A surface crowded with carboxylates poses a chemical problem: a binder has to repay the cost of stripping water from each charge it covers, while also fitting the nonpolar groups in between. The target here, a MORN repeat variant from Saccharopolyspora, presents such a mixture across its strands and loops.

The target sequence is MNEIRVDEDDTEMDETGRVFYQDEPFTGVTVEKARDGSVVSTYSYFAGYPDGPFKEWRSNDQPREEGTMRDGRPVGILREWHPHGQLATETEFDDHGSLIRKNSWTEDGTPD

The starting design, a helical minibinder of 74 residues, is SLTPRQRLMIKKKKFFQKLVKVKKLLENVDSKDLEKQLEDIIEAYKANSEDEKKVQEAVDKLEELKAKVMKAMR

Backbone model:
């Protein structure tokens, strides 16, 4: 593994949204932890901007959202979950961020 | 253990992360009402970006707007 993983609390952001670590534009992964030490998000950055995988969790290891950013836009598959763990949406974007398809489910898993 | 400045910075980063996503998602929806709601959230954020509570409110409003945008996408 050659990616740099840092605590999100140790990063700064300027007024344009560019993220810095130790006064340098950040390339790597930020890890955000709740008070109990559980991970609640990871975000990938290149030169201080979101680029690559991101994941968000609810407070008990339940997934909330995941996807991939490229040049400031979601690409590929974006997934979101209902609070009780059921997949809520699965949205596919092309490499330009345009919608290809979207599927949705209710909290009980029925197609919406 | 977090200082007030650190808490504010965390919330600002969350606002920006969600803003970028919502803006791009909204490009897939033709709704002036949803666009207006986004503009209002951005204006409120800019006016209150040093107030931790107001920034959190803006984050919450973006999440609500994202849900509306996702419902509007075909």
């Amino acid at each position: 593994m050659n990616e740099i993983r840092v605590d999100e609390d140790d990063t700064e952001m300027d007024e344009t949204g560019r993220v810095f670590y130790q006064d340098e534009p950040f390339t790597g992964v930020t890890v955000e932890k709740a008070r109990d030490g559980s991970v609640v998000s990871t975000y990938s950055y290149f030169a201080g901007y979101p680029d690559g995988p991101f994941k968000e969790w609810r407070s008990n290891d339940q997934p909330r959202e995941e996807g991939t950013m490229r040049d400031g836009r979601p690409v590929g598959i974006l997934r979101e979950w209902h609070p009780h763990g059921q997949l809520a949406t699965e949205t596919e974007f092309d490499d330009h961020g345009s919608l290809i398809r979207k599927n949705s489910w209710t909290e009980d898993g029925t197609p919406d | 253990s977090l200082t007030p400045r650190q808490r504010l910075m965390i919330k600002k980063k969350k606002f920006f992360q969600k803003l970028v996503k919502v803006k791009k998602l909204l490009e897939n929806v033709d709704s002036k009402d949803l666009e207006k709601q986004l503009e209002d959230i951005i204006e409120a954020y800019k006016a209150n970006s040093e107030d931790e509570k107001k920034v959190q409110e803006a984050v919450d409003k973006l999440e609500e707007l994202k849900a509306k945008v996702m419902k509007a996408m075909r």

All structures and outcomes described here are computed, and none has been tested at the bench. Each trial makes one or more replacements in the incumbent, the best design so far, and is judged against it.

Trial 1 makes p.Lys13Phe, and the variant is expected to be a much weaker binder. In the incumbent, Lys13 of helix 1 hydrogen bonds to target Thr11 and the backbone of target Glu8 and Thr11, and rests against target Met13. A phenyl ring cannot donate those bonds, but the variant has no reliable pose, so the cause is uncertain.

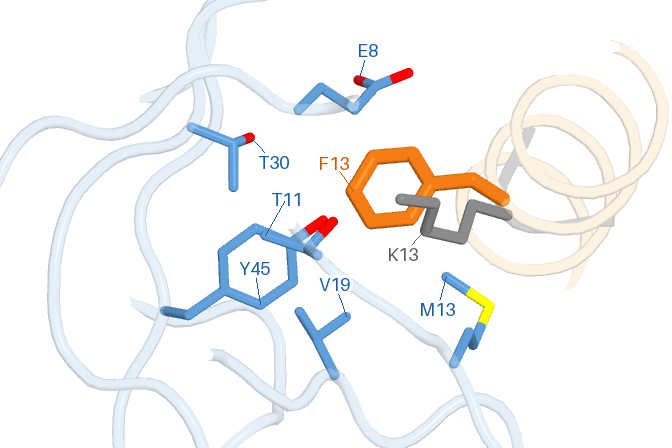
The replacement p.Lys13Phe, with the old side chain gray, the new one orange, and target Glu8, Thr11, Met13 and Val19 blue. The close-ups each come from a single predicted structure, whose polar contacts are dashed; the text follows the consensus of the predictions, so the two can differ.

In trial 2, p.Arg74Met is expected to give about as strong a binder as the incumbent. The binder's terminal Arg74 only grazes target Leu99, and methionine finds no lasting contact, so little is lost or gained.

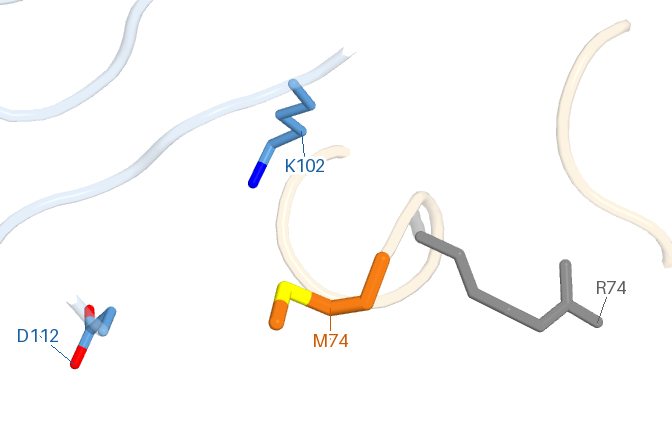
The replacement p.Arg74Met with target Lys102 and Asp112.

With p.Lys13Gly, trial 3 is expected to yield a weaker binder. Glycine gives up the lysine's hydrogen bonds and scarcely reaches target Met13. Binder Met9 also leaves that methionine, and binder Phe16 slips from target Thr16 and Gly17 to Glu15. New contacts, from binder Ile10 to target Asp9 and binder Lys14 to target Glu8, apparently fail to compensate.

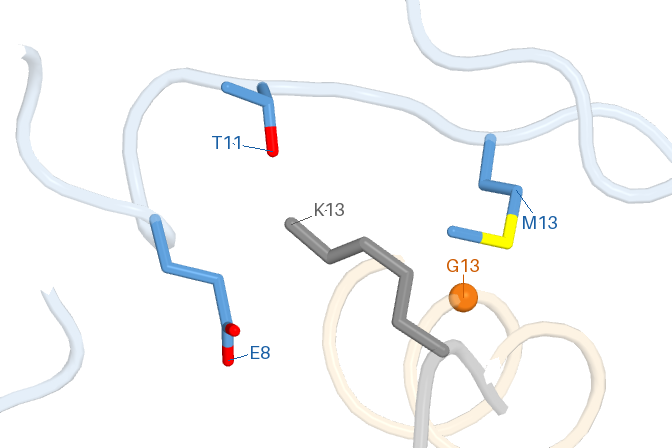
The replacement p.Lys13Gly with target Glu8, Thr11 and Met13.

Trial 4 combines p.Phe16Ala and p.Val20Leu in helix 1 and is expected to give a comparable binder. Alanine keeps the ring's contact with target Met13 but loses Thr16 and Gly17, while leucine lies against target Pro50 instead of Gly72. Binder Glu27 gains a salt bridge to target Arg73. Gains and losses may cancel, though neither replacement is tested alone.

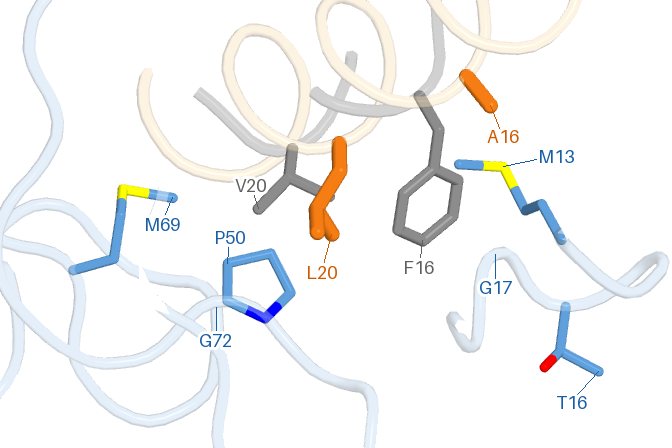
The replacements p.Phe16Ala and p.Val20Leu with target Met13, Thr16, Gly17, Pro50 and Gly72.

Expected binding is also essentially unchanged by p.Met9Leu in trial 5. This helix 1 side chain stays nonpolar and trades contact with target Met13 for contact with target Glu12, seemingly an even exchange.

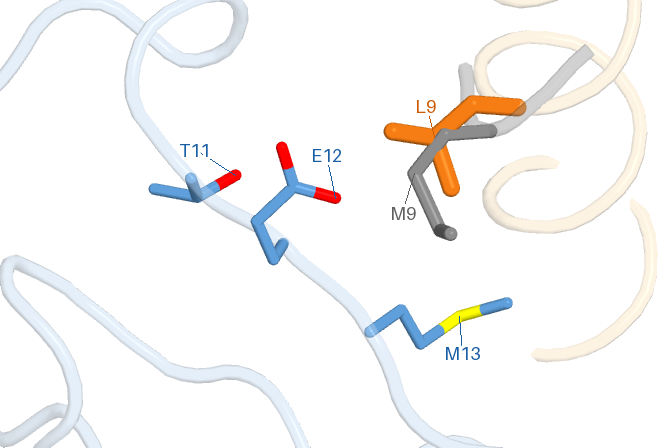
The replacement p.Met9Leu with target Thr11, Glu12 and Met13.

Trial 6 pairs p.Arg5Val with p.Lys13Tyr, and a much weaker binder is expected. Helix 1 loses the arginine that bridges to target Glu12 and the lysine that bonds to target Glu8 and Thr11. Removing positive charge beside this acidic stretch plausibly hurts, but the variant cannot be placed with confidence, and the blame cannot be divided.

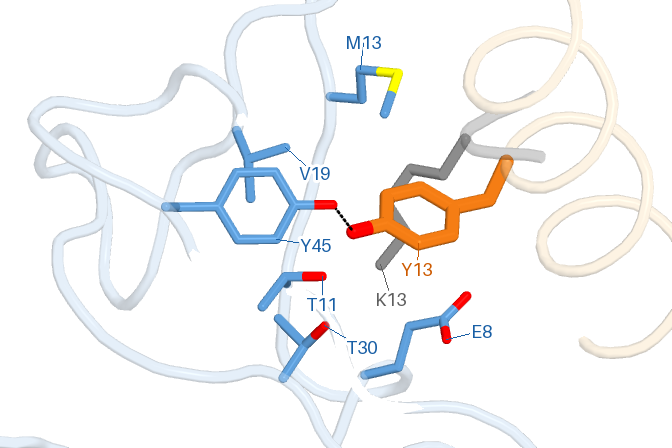
The replacement p.Lys13Tyr with target Glu8, Thr11, Met13 and Val19.

The variant of trial 7, carrying p.Lys21Asn and p.Arg74Ile, is expected to be a far weaker binder. Binder Lys21 in helix 1 forms salt bridges with target Glu56 and Glu65, hydrogen bonds to target Tyr43 and lies on target Phe54. The short, neutral asparagine only brushes Glu65. Isoleucine at the binder's end settles against target Lys102. The contacts point toward position 21 as the cause, although the trial does not isolate it.

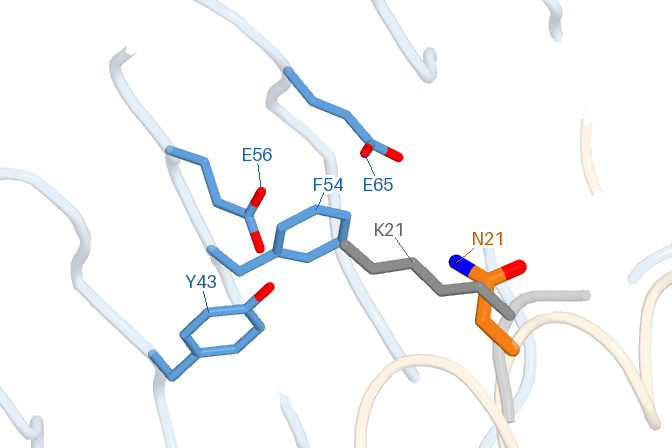
The replacement p.Lys21Asn with target Tyr43, Phe54, Glu56 and Glu65.

Trial 8, p.Gln17Asp, is expected to produce a weaker binder. Glutamine in helix 1 leans on target Tyr43 and hydrogen bonds to target Tyr45, and aspartate keeps only the hydrogen bond. Binder Lys13 also loses its bond to the backbone of target Glu8, and binder Lys21 its bridge to target Glu56. A shorter, negative side chain probably suits this acidic face poorly.

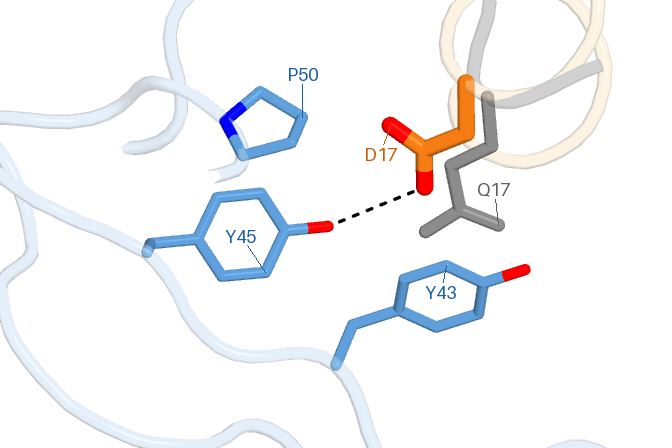
The replacement p.Gln17Asp with target Tyr43, Tyr45 and Pro50.

Together, p.Lys13Tyr and p.Met70Thr in trial 9 are expected to make a much weaker binder. Besides removing the lysine's hydrogen bond donor, they shorten the helix 3 side chain that rests on target Thr91 and Lys102. No dependable pose emerges to show what either new residue does.

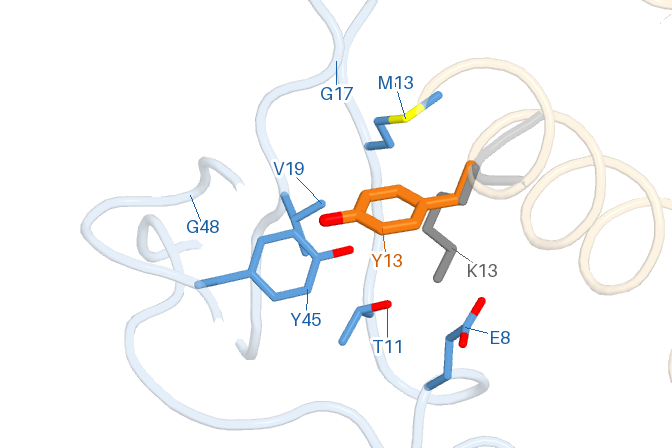
The replacement p.Lys13Tyr, with the variant laid onto the earlier design's pose, beside target Glu8, Thr11, Met13 and Tyr45.

Trial 10 introduces p.Lys13Gln and p.Glu63Tyr, and the result is expected to be a weaker binder. Glutamine touches target Glu12 and Met13 without reproducing the lysine's hydrogen bonds. In helix 3, tyrosine exchanges the salt bridge to target Arg64 for packing against it and a hydrogen bond to target Glu56. Either loss of charge could contribute.

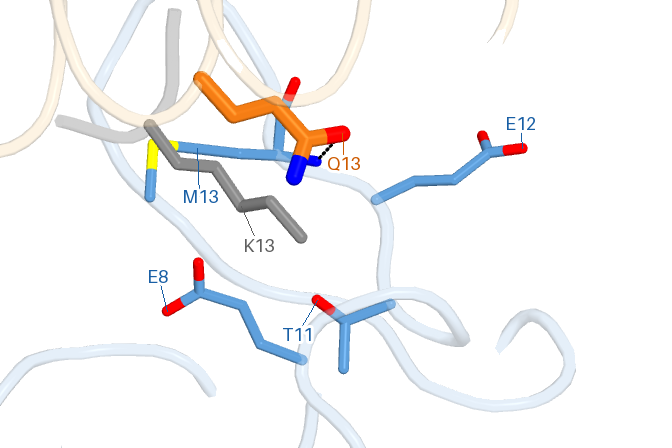
The replacement p.Lys13Gln with target Glu8, Thr11, Glu12 and Met13.

The charge reversal p.Glu63Lys in trial 11 is expected to give a much weaker binder. The original glutamate pairs with target Arg64, so lysine may turn attraction into repulsion. The variant's placement is too uncertain to confirm this.

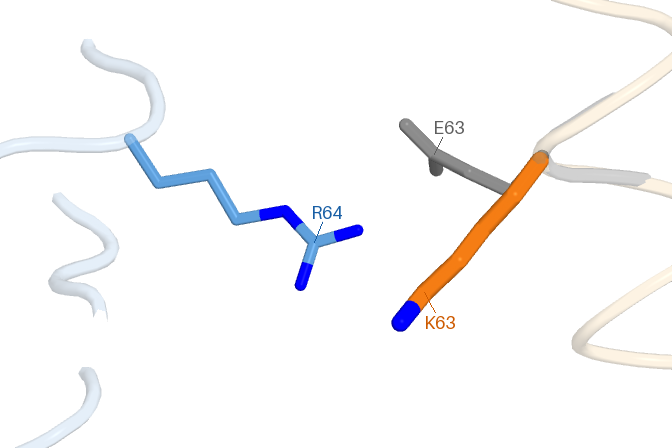
The replacement p.Glu63Lys, with the variant laid onto the earlier design's pose, beside target Arg64.

From p.Leu25Asp in trial 12, a weaker binder is expected. The helix 1 leucine sits against target Phe93, whereas aspartate holds no steady contact and the binder adopts a different pose. A carboxylate is costly to dehydrate and is probably a poor partner for this aromatic patch.

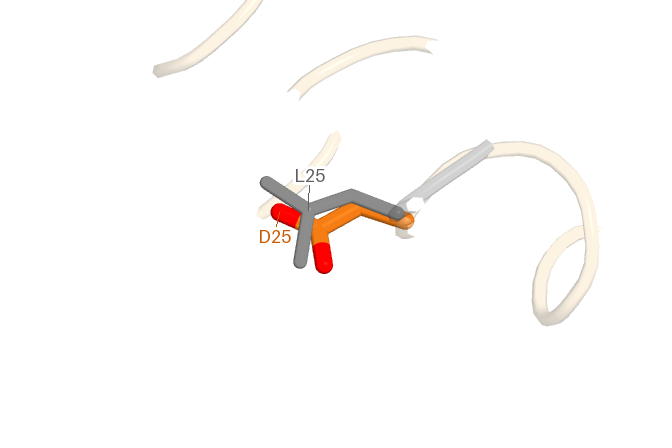
The replacement p.Leu25Asp, with the old binder laid onto the new pose and no target residue close enough to draw.

Trial 13 joins p.Lys13Phe to p.Arg74Gln, and the variant is expected to be about as strong a binder as the incumbent. In place of the lysine's hydrogen bonds, the ring nestles among target Glu8, Glu12, Met13 and Val19, and neighbouring contacts shift as they do with glycine. Glutamine, like arginine, merely skims target Leu99. Packing may therefore sometimes stand in for the hydrogen bonds, but the contacts do not explain the contrast with trial 1.

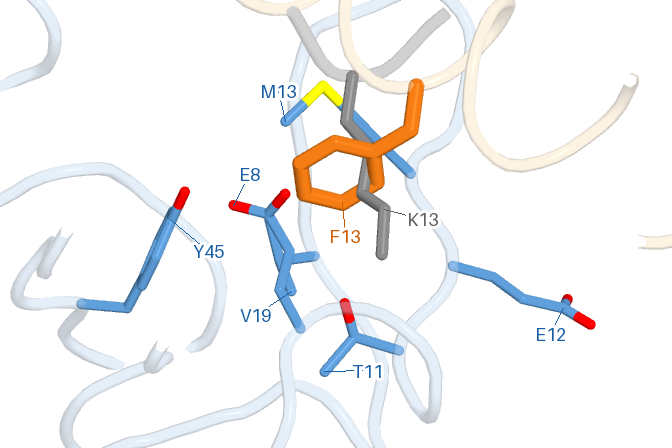
The replacement p.Lys13Phe with target Glu8, Thr11, Glu12, Met13 and Val19.

In trial 14, p.Arg74Leu is expected to make neither a stronger nor a weaker binder. Leucine only lightly touches target Leu99 and Lys102, leaving the binder's terminus as peripheral as before.

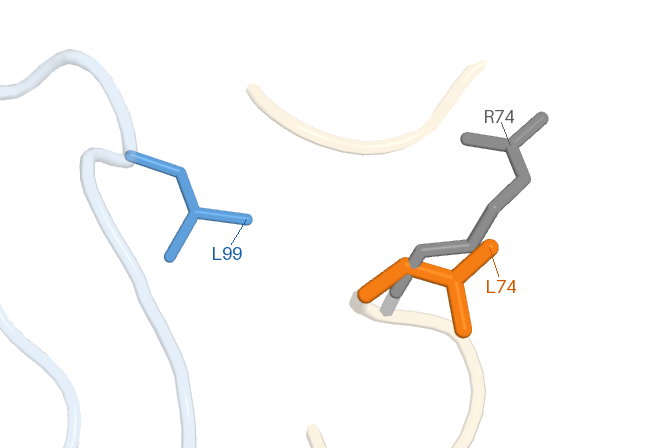
The replacement p.Arg74Leu with target Leu99.

The p.Lys13His variant of trial 15 is expected to be a weaker binder. Histidine lies against target Glu8 and Met13 but makes none of the lysine's hydrogen bonds, and binder Met9 and Phe16 again lose some of their original packing. The shorter, mostly neutral imidazole seems an incomplete substitute for a flexible chain ending in an ammonium group.

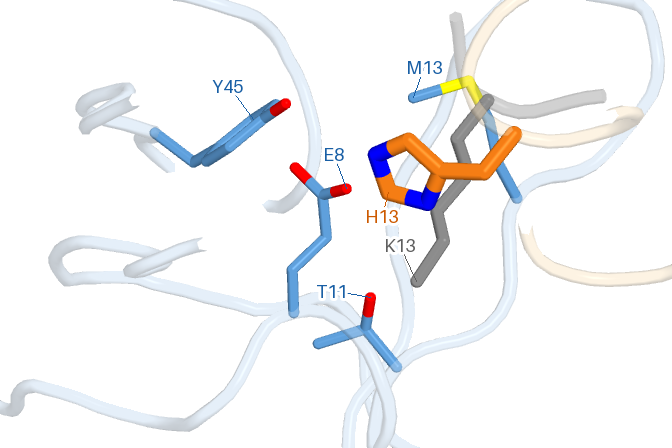
The replacement p.Lys13His with target Glu8, Thr11, Met13 and Tyr45.

Trial 16 makes p.Lys66Asn, with a binder of similar strength expected. Salt bridges from helix 3 to target Glu65 and Glu80 give way to a hydrogen bond to Glu80. Other binder lysines appear to compensate: Lys14 pairs with target Glu56, Lys18 with target Glu65, and Lys21 with target Glu80 as it leaves target Tyr43, Phe54 and Glu56. The starting design remains the incumbent.

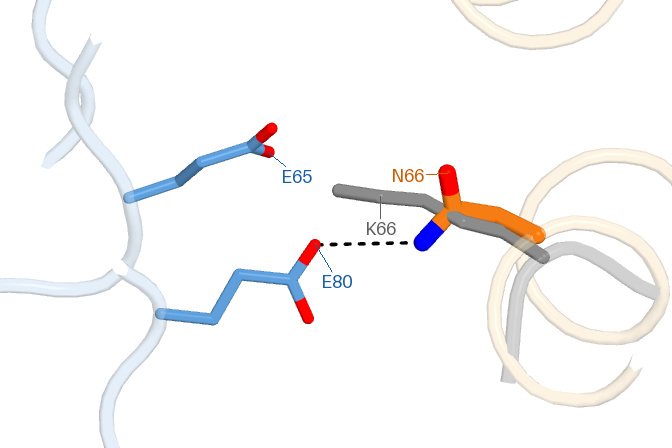
The replacement p.Lys66Asn with target Glu65 and Glu80.

With p.Lys21Leu, trial 17 is expected to yield a stronger binder. Leucine gives up the lysine's contacts with target Tyr43, Phe54, Glu56 and Glu65 and rests on target Pro74. Binder Lys14 and Lys18 take over target Glu56 and Glu65 respectively, although binder Val20 leaves target Gly72 and binder Glu63 comes near the like charge of target Glu56. The likely benefit is a nonpolar contact gained while the carboxylates stay paired, a contact that asparagine does not supply in trial 7. This variant becomes the incumbent.

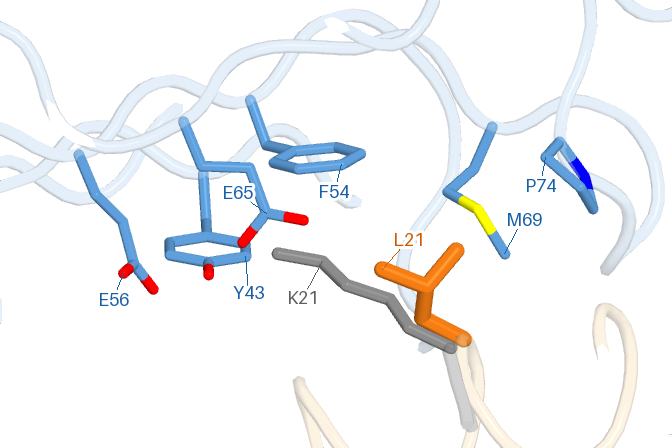
The replacement p.Lys21Leu with target Tyr43, Phe54, Glu56, Glu65 and Pro74.

Trial 18 adds p.Ile10Arg, and the result is expected to be a stronger binder than the new incumbent. Isoleucine in helix 1 hardly reaches target Glu8, Asp9 and Glu32. Arginine forms salt bridges with Asp9 and Glu32, lies along Glu32 and hydrogen bonds to the backbone of target Lys33. Its length and positive guanidinium group probably suit this acidic cluster, and the replacement is carried forward.

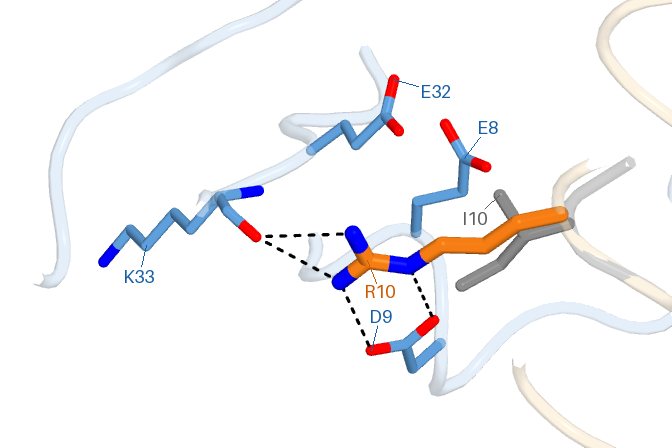
The replacement p.Ile10Arg with target Glu8, Asp9, Glu32 and Lys33.

In trial 19, p.Ser1Trp and p.Lys24Gly together are expected to give a stronger binder. At the binder's first position, serine only grazes target Arg35, whereas tryptophan lies against target Ala34 and Arg35. Glycine in helix 1 sacrifices most of the lysine's packing on target Gly72, Arg73 and Pro74, but removes a positive charge from beside Arg73. Binder Val20, Leu25 and Glu27 gain contact with target Pro50, Pro74 and Arg73 respectively. Added packing, relieved repulsion or both could be responsible, and both replacements are kept.

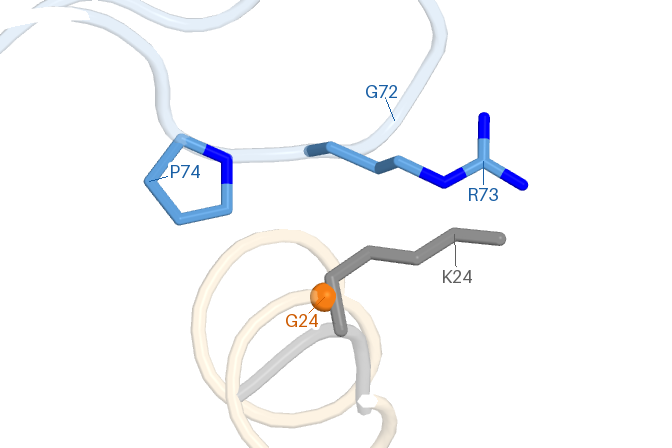
The replacement p.Lys24Gly with target Gly72, Arg73 and Pro74.

The best design overall carries p.Ser1Trp, p.Ile10Arg, p.Lys21Leu and p.Lys24Gly. It is expected to be a much stronger binder than the starting design, and its interface is predicted with confidence.

Its sequence is WLTPRQRLMRKKKKFFQKLVLVKGLLENVDSKDLEKQLEDIIEAYKANSEDEKKVQEAVDKLEELKAKVMKAMR

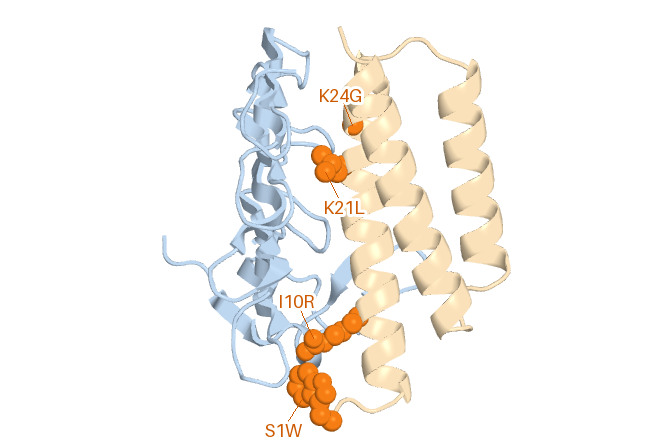
The whole final complex, with the target pale blue, the binder pale orange and the side chains that differ from the start as orange spheres.

Against this target, the predictions favor a helix that meets the acidic region with long, positive side chains: binder Arg5 at target Glu12, Arg10 at target Asp9 and Glu32, and Lys14 and Lys18 across target Glu32, Glu56 and Glu65. Lysine is the most dependable choice at binder position 13, and glutamine is preferred to aspartate at 17. Farther along they favor nonpolar contact, with binder Leu21 on target Pro74 and Leu25 on target Pro74 and Phe93, joined by binder Met70 and Met73 on the adjoining surface. Tryptophan at binder position 1 and glycine at 24 are supported only as a pair, while positions 9, 66 and 74 tolerate the single replacements tried.

The predictions disfavor aspartate at binder positions 17 and 25, most replacements of Lys13 and, less certainly, a short polar residue at 21. They also disfavor lysine at 63, although that result comes from the starting design, and in the final one binder Glu63 sits near target Glu65 and Glu80 instead of pairing with target Arg64. Overall, they favor matching each charge to its immediate neighbours over simply making the binder more positive.